Student: The target is the bacterial restriction system protein Mrr-like N-terminal domain-containing protein: MMIPDFQSIMLPLLKISEDKKEHTLQEVRNSLADYFNLTKEEKSKLLSKSKQPVFNNRVGWARTYLKKAGLLEYTPKGHFRITERGLKVLQEKPSIINVKYLKQFPELLEFIKPTKKEKKIKDKGIELLLEEKTPEDLLEIG

The starting binder is a nanobody, numbered sequentially: QVQLQESGGGLVQPGGSLRLSCAASGTLVFKLAAGWYRQAPGKERELVASILSSGSTNYAESVEGRFTISRDNVKNTLYLQMNSLKPEDTAMYYCRDIIPDSWGQGTQVTVSS

Folding the sequences together gives this model.
């Protein structure tokens, strides 16, 4: 229970982006690992199937949800930066950003709306989905 | 929480240099990201430079190439080296720790001919 879930990662991740500059996933993973005081063992814990580190995967999902909610945007080469919407959210000084908080944004509702494929994913439960690679990882975002 | 104290401001001629320091005390200081911001009279506070715990830095376009942010992890001190100062750099300069969202009280920099 030492590795933070992706929902607890979203607010710190958005705050890193407040500088309005481009960031890479690897740089924010490193900073967030330090912030959460992850041990070497926790940083190296792997998902059973994909063999990706659990924490790195959860940071990836945190970015995916923030992007789908319109708080982050991708830049060329697969980097990302904060949007005006993301800045407004930070100005409101929320104590937490979780999926429930993000549901106020129509773009996230479109992401989580069931289609035939997405209904199958939703029926598996959100926890099971989060143990797989992100859509960006599967597409090799570049 | 985190306590931040800036120093090193002052009056300097155009083209001069200053080095700002931000001493931090408390637990978990500068663990995620830290930065320098400034606010000129009648203007909004703006980011000048930031540094992530990973070491990555970012700068406002107006100061890039002239200012350098750095951090001493042993002393828990954040620095801003300001070279080639211009009158437009005149402002109150603030140190910030992003989480917890903590600000220093500021140090005045005045660049005047």
């Amino acid at each position: 229970m030492m590795i933070p879930d992706f929902q607890s990662i979203m607010l710190p991740l958005l705050k890193i982006s407040e500088d309005k500059k481009e960031h890479t996933l690897q740089e924010v993973r490193n900073s967030l690992a330090d912030y959460f005081n992850l041990t070497k063992e926790e940083k190296s814990k792997l998902l059973s199937k994909s063999k990706q580190p659990v924490f790195n995967n959860r940071v990836g999902w945190a970015r995916t949800y923030l992007k789908k909610a319109g708080l982050l945007e991708y830049t060329p080469k697969g980097h990302f930066r904060i949007t005006e919407r993301g800045l407004k959210v930070l100005q409101e000084k929320p104590s937490i950003i979780n999926v429930k908080y993000l549901k106020q944004f129509p773009e996230l509702l479109e992401f989580i709306k069931p289609t035939k494929k997405e209904k199958k994913i939703k029926d598996k439960g959100i926890e099971l989905l989060l143990e797989e690679k992100t859509p960006e990882d599967l597409l090799e975002i570049g | 929480q985190v306590q931040l104290q800036e120093s090193g401001g002052g009056l300097v001629q155009p083209g001069g240099s200053l080095r700002l320091s931000c001493a931090a005390s408390g637990t978990l200081v500068f663990k995620l990201a830290a930065g320098w911001y400034r606010q000129a009279p009648g203007k909004e506070r703006e980011l000048v430079a930031s540094i992530l715990s990973s070491g990555s830095t970012n700068y406002a376009e107006s100061v890039e190439g002239r200012f350098t942010i750095s951090r001493d992890n042993v002393k828990n001190t954040l620095y801003l080296q300001m070279n080639s100062l211009k009158p437009e750099d005149t402002a109150m300069y603030y140190c910030r720790d992003i989480i917890p969202d903590s600000w220093g009280q500021g140090t005045q920099v005045t660049v005047s001919s």

Tutor: Everything said about binding is inferred from predicted structures; nothing is measured.

Student: What does Pro100→Gly do in the binder's CDR3?

Tutor: Pro100 has no lasting contact with the target, yet the swap is predicted to weaken binding sharply. No reliable docking emerges. Glycine may loosen a loop that proline stiffens, at least in this sequence.

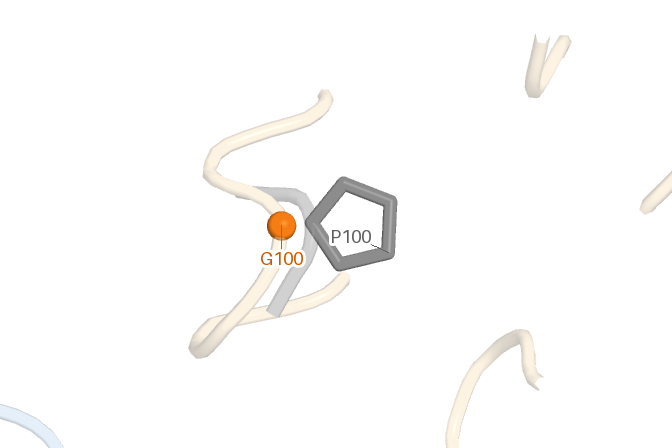
Pro100→Gly, with no target residue in range; close-ups show old side chains gray, new ones orange and target residues blue. These views use one predicted model apiece and draw its polar contacts as dashes; only those that persist from model to model count as bonds in the text.

Student: What about Ser53→Asp and Ser56→Pro in CDR2, with Ile99→Arg in CDR3?

Tutor: Ser53 grazes the target's Ser31 and Asp34, Ser56 brushes its Glu27, and Ile99 rests against its Pro12, Lys15 and Tyr35. Together, the swaps are predicted to destabilize the complex severely, leaving its arrangement uncertain. Both new charges could meet like charges, at target Asp34 and Lys15, but neither is tested alone.

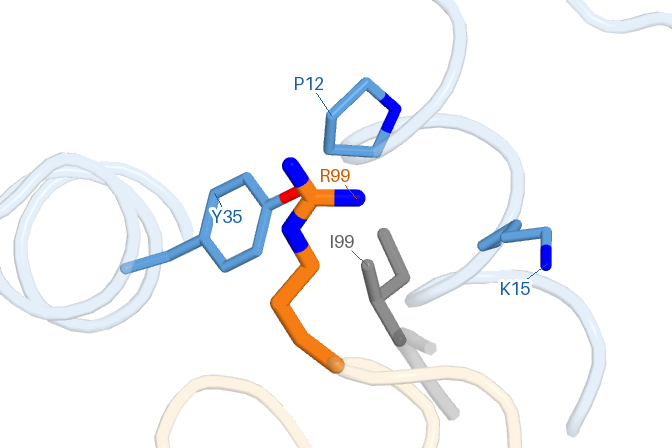
Ile99→Arg overlaid on the earlier pose, beside target Pro12, Lys15 and Tyr35.

Student: And Arg96→Ala in CDR3?

Tutor: Arg96 forms a salt bridge with the target's Glu18. Replacing it is predicted to weaken binding greatly. The binder finds no convincing placement, probably because alanine has neither the charge nor the reach for that pairing.

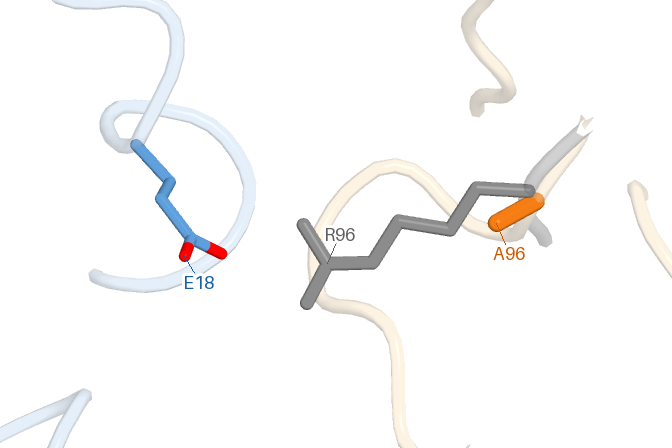
Arg96→Ala overlaid on the earlier pose, beside target Glu18.

Student: How does Leu32→Asn in CDR1 fare?

Tutor: The binder's Leu32 nestles among the target's Pro12, Ile16, Ser31, Leu32 and Tyr35. This swap is predicted to destabilize the complex badly, and the docking becomes unclear. A polar amide likely suits this mostly oily helical surface poorly.

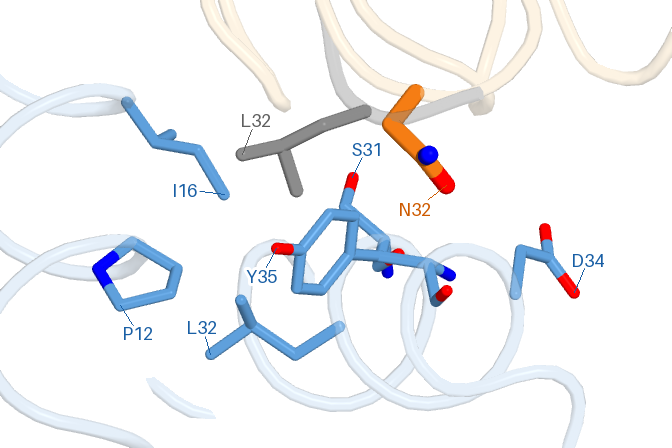
Leu32→Asn with target Pro12, Ile16, Ser31, Leu32, Asp34 and Tyr35.

Student: What of Leu28→Gly, also in CDR1?

Tutor: Leu28 only skims the target's Asn37. Predicted binding is essentially unchanged, so the starting design remains the current lead. Glycine makes no lasting contact, and binder Ile98 loses a backbone hydrogen bond to target Lys15. Neither that bond nor the leucine seems critical.

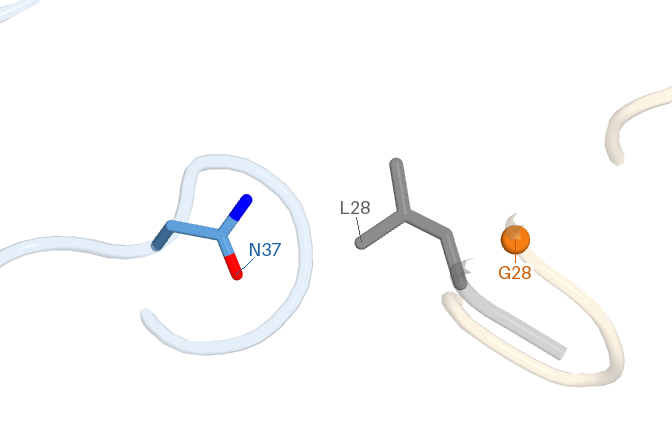
Leu28→Gly near target Asn37.

Student: Suppose the binder takes Leu32→Phe, Ser54→Trp and Ile99→Val.

Tutor: Leu32 and Ile99 share the target patch around Pro12 and Tyr35, while Ser54 in CDR2 brushes target Ser31. The combination is predicted to weaken binding drastically. No dependable pose results. The rings may crowd the surface, or valine may underfill it; the trial cannot separate these possibilities.

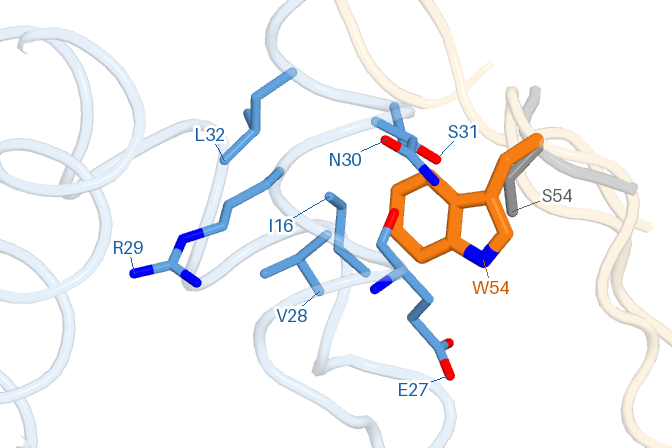
Ser54→Trp overlaid on the earlier pose, with target Ile16 and Glu27 through Leu32.

Student: What happens with Leu32→Tyr, Ser56→Asn and Arg96→His?

Tutor: These replace the binder's leucine on the oily patch, its light touch on target Glu27 and its salt bridge to target Glu18. They are predicted to destabilize the complex heavily, with no trustworthy docking. Short, mostly neutral histidine is probably a poor substitute for arginine, though the other swaps may contribute.

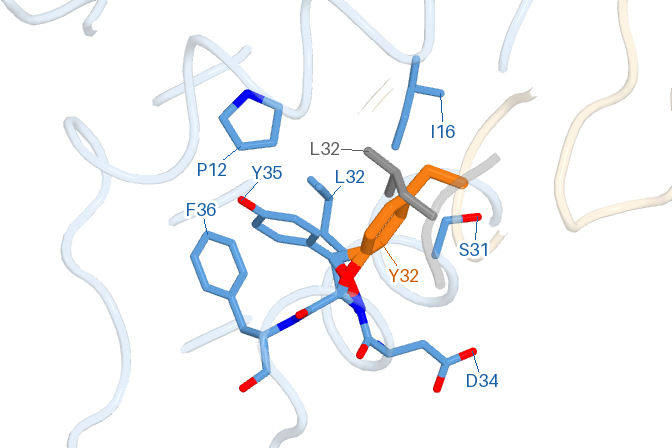
Leu32→Tyr with target Pro12, Ile16, Ser31, Leu32, Asp34, Tyr35 and Phe36.

Student: How about Val29→Ile in CDR1, Asn58→Ser in CDR2 and Pro100→Gly?

Tutor: Val29 and Pro100 have no persistent target contacts. Asn58 hydrogen-bonds to target Asp19 and leans on Lys21, both in a loop. The set is predicted to strengthen binding greatly and becomes the current lead.

Ser58 keeps the hydrogen bond and now lies against Asp19, Gly100 grazes target Tyr35, and Ile29 makes no lasting contact. The binder's framework Tyr37 gains a hydrogen bond and packing with target Glu18, and its Ser53 bonds to target Asp34. Meanwhile, binder Leu32 leaves target Pro12, Ile16 and Ser31. The smaller serine may let the binder settle differently, but no swap can take sole credit. Since Pro100→Gly alone is so unfavorable, its effect apparently depends on context.

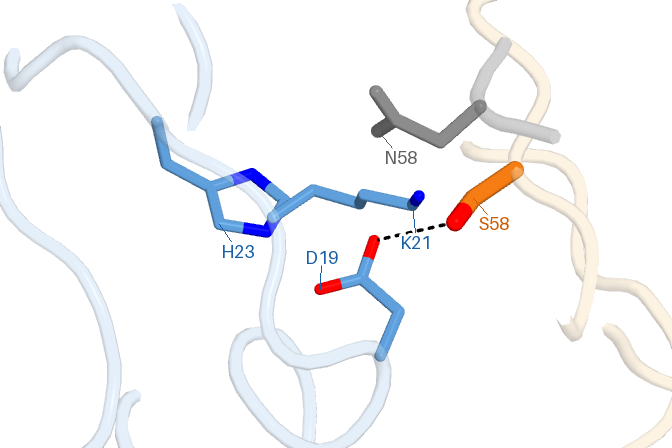
Asn58→Ser with target Asp19, Lys21 and His23.

Student: From there, what do Ser56→Glu, Ile98→His and Asp101→Leu do?

Tutor: Ser56 lightly touches target Glu27. In CDR3, Ile98 lies against target Lys15, which Asp101 grazes. These swaps are predicted to weaken binding substantially, and the pose is unresolved. Glu56 might repel Glu27, while the others might disturb the packing and charge around Lys15.

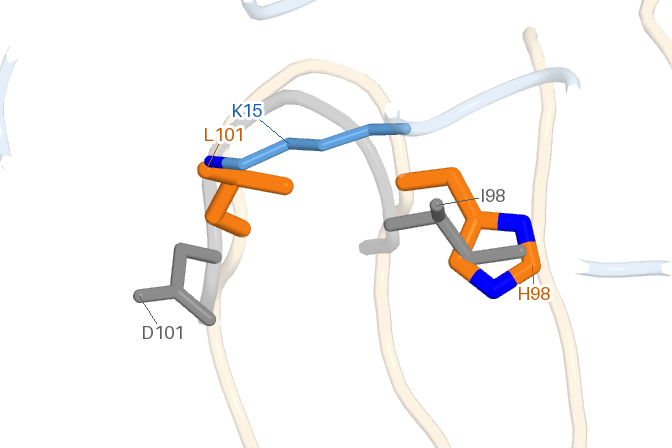
Ile98→His and Asp101→Leu overlaid on the earlier pose, beside target Lys15.

Student: And Leu52→Gln in CDR2?

Tutor: Leu52 sits against the target's Ile16 and Glu27. On its own, the swap is predicted to destabilize the complex markedly. Glutamine hydrogen-bonds to the backbone of Ile16 but gives up the packing, suggesting that nonpolar contact is worth more here than the added bond.

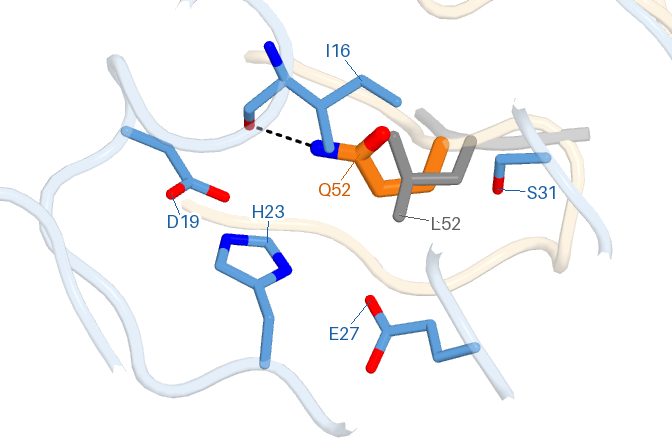
Leu52→Gln with target Ile16, Asp19, His23, Glu27 and Ser31.

Student: What comes of Leu52→Val, Ser58→Thr and Ile99→Asp?

Tutor: Leu52 covers target Ile16 and Glu27, and Ser58 bonds to target Asp19. Ile99 contacts target Pro12, Ile16 and Tyr35, with a backbone hydrogen bond to Lys15. The trio is predicted to weaken binding considerably.

Val52 shifts to target Ser31, and Thr58 trades Asp19 for Lys21. Asp99 gains a salt bridge with Lys15 and a hydrogen bond to Tyr35, but leaves Pro12 and Ile16. Binder Lys31 and Leu32 pick up packing, while binder Tyr37 stops packing against target Glu18 and binder Ser53 releases target Asp34. The gains seemingly cannot repay these scattered losses.

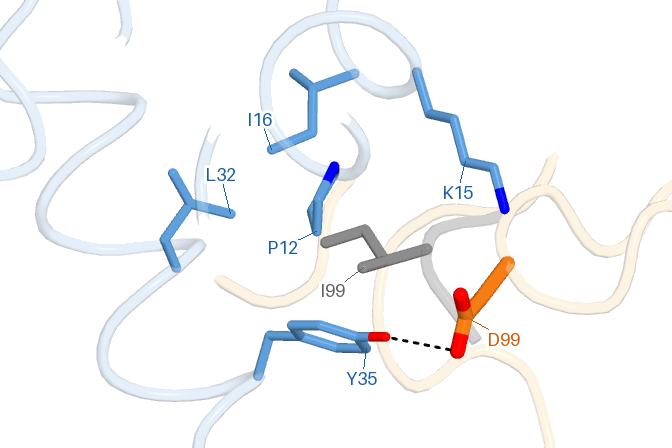
Ile99→Asp with target Pro12, Lys15, Ile16, Leu32 and Tyr35.

Student: What about Phe30→Gly in CDR1?

Tutor: Phe30 has no regular contact with the target. The swap is predicted to stabilize the complex and joins the current lead. Gly30 makes no lasting contact either, but binder Ser56 now hydrogen-bonds to target Glu27. The benefit is presumably indirect, perhaps through a change in loop shape.

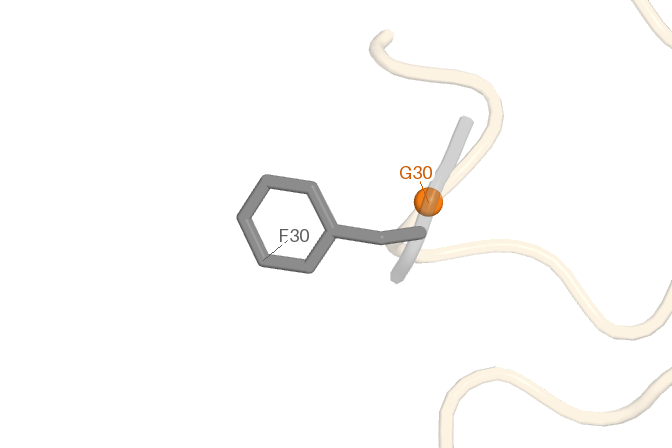
Phe30→Gly, with no target residue close enough to draw.

Student: How do Lys31→Tyr in CDR1, Ser56→His and Ile99→Leu turn out?

Tutor: Lys31 hydrogen-bonds to target Asn37 and Ser56 to target Glu27, while Ile99 fills the oily patch and bonds through its backbone to target Lys15. Binding is predicted to weaken steeply. Tyr31 merely brushes target Asp34, His56 only rests on Glu27, and Leu99 keeps the packing without the backbone bond. Those lost hydrogen bonds may outweigh a new salt bridge between binder Glu64 and target Lys21.

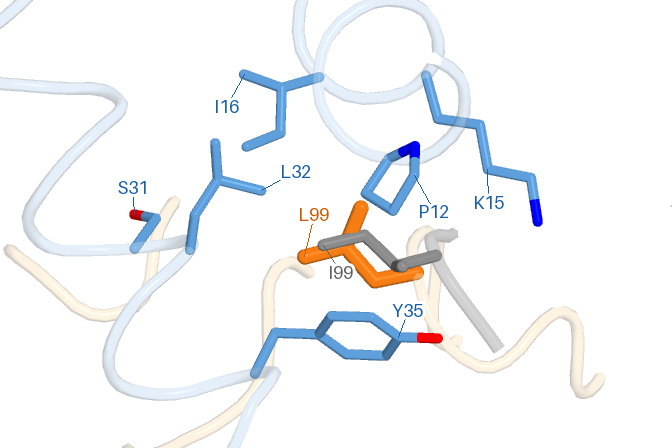
Ile99→Leu with target Pro12, Lys15, Ile16, Ser31, Leu32 and Tyr35.

Student: And Ala34→Met in CDR1?

Tutor: Ala34 makes no sustained target contact. Methionine there is predicted to strengthen binding, so the current lead adopts it. Met34 does not engage the target either, and the contacts leave the gain unexplained.

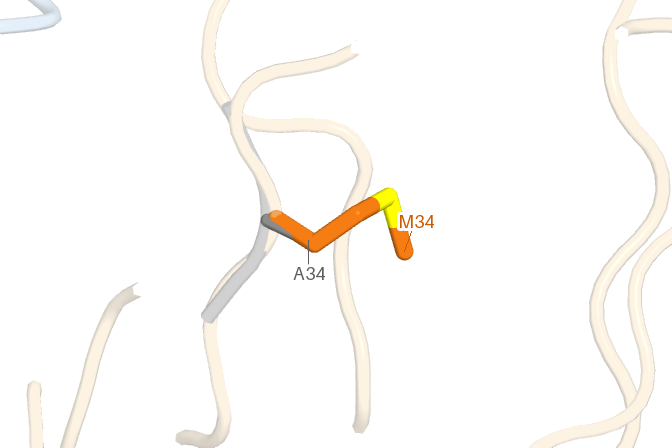
Ala34→Met, with no target residue close enough to draw.

Student: What about Lys31→Thr, Ser58→Arg and Ile99→Trp?

Tutor: Lys31 now lies against target Asp34, Ser58 holds target Asp19, and Ile99 occupies its usual patch. The change is predicted to destabilize the complex profoundly. No credible pose remains. Arginine and tryptophan may be too bulky for these sites, though the individual effects are unknown.

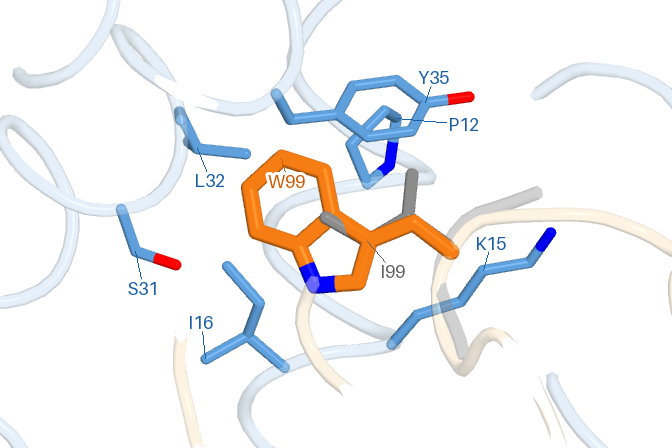
Ile99→Trp overlaid on the earlier pose, with target Pro12, Lys15, Ile16, Ser31, Leu32 and Tyr35.

Student: Which design comes out best overall?

Tutor: The one carrying Val29→Ile, Phe30→Gly, Ala34→Met, Asn58→Ser and Pro100→Gly. It has a confidently modelled interface and is predicted to bind far more strongly than the start: QVQLQESGGGLVQPGGSLRLSCAASGTLIGKLAMGWYRQAPGKERELVASILSSGSTSYAESVEGRFTISRDNVKNTLYLQMNSLKPEDTAMYYCRDIIGDSWGQGTQVTVSS

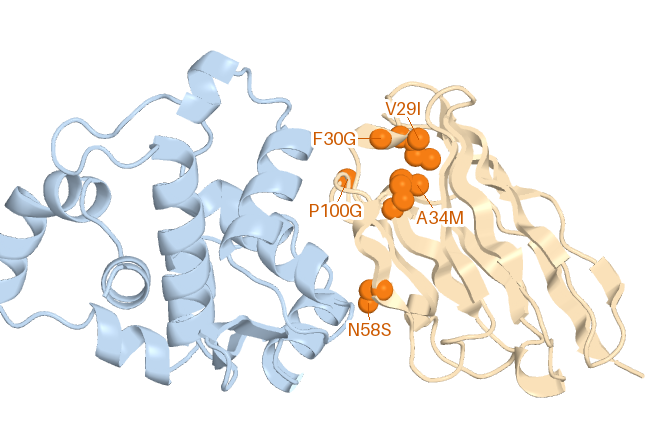
The final complex, with the target pale blue, the binder pale orange and side chains that differ from the start as orange spheres.

Student: So what does this target want from a binder?

Tutor: The predictions favor nonpolar side chains on its helices: binder Ile99 against target Pro12, Ile16 and Tyr35, Ile98 along Lys15, and Leu52 against Glu27. They also favor partners for the target's acidic residues. Binder Arg96 and Tyr37 engage Glu18, while small serines at binder positions 53, 56 and 58 hydrogen-bond to Asp34, Glu27 and Asp19. In the framework, binder Leu47 covers target Glu18 and Asp19, and the backbone of binder Tyr59 bonds to target Lys21.

Single swaps argue against removing Arg96 or putting a polar amide at binder position 52, or at 32 in the starting pose. With less certainty, combined swaps argue against replacing Ile99 or adding bulk or charge at those serines. Binder positions 30 and 34 favor glycine and methionine without lasting target contact, while glycine at 100 is favored only alongside other swaps.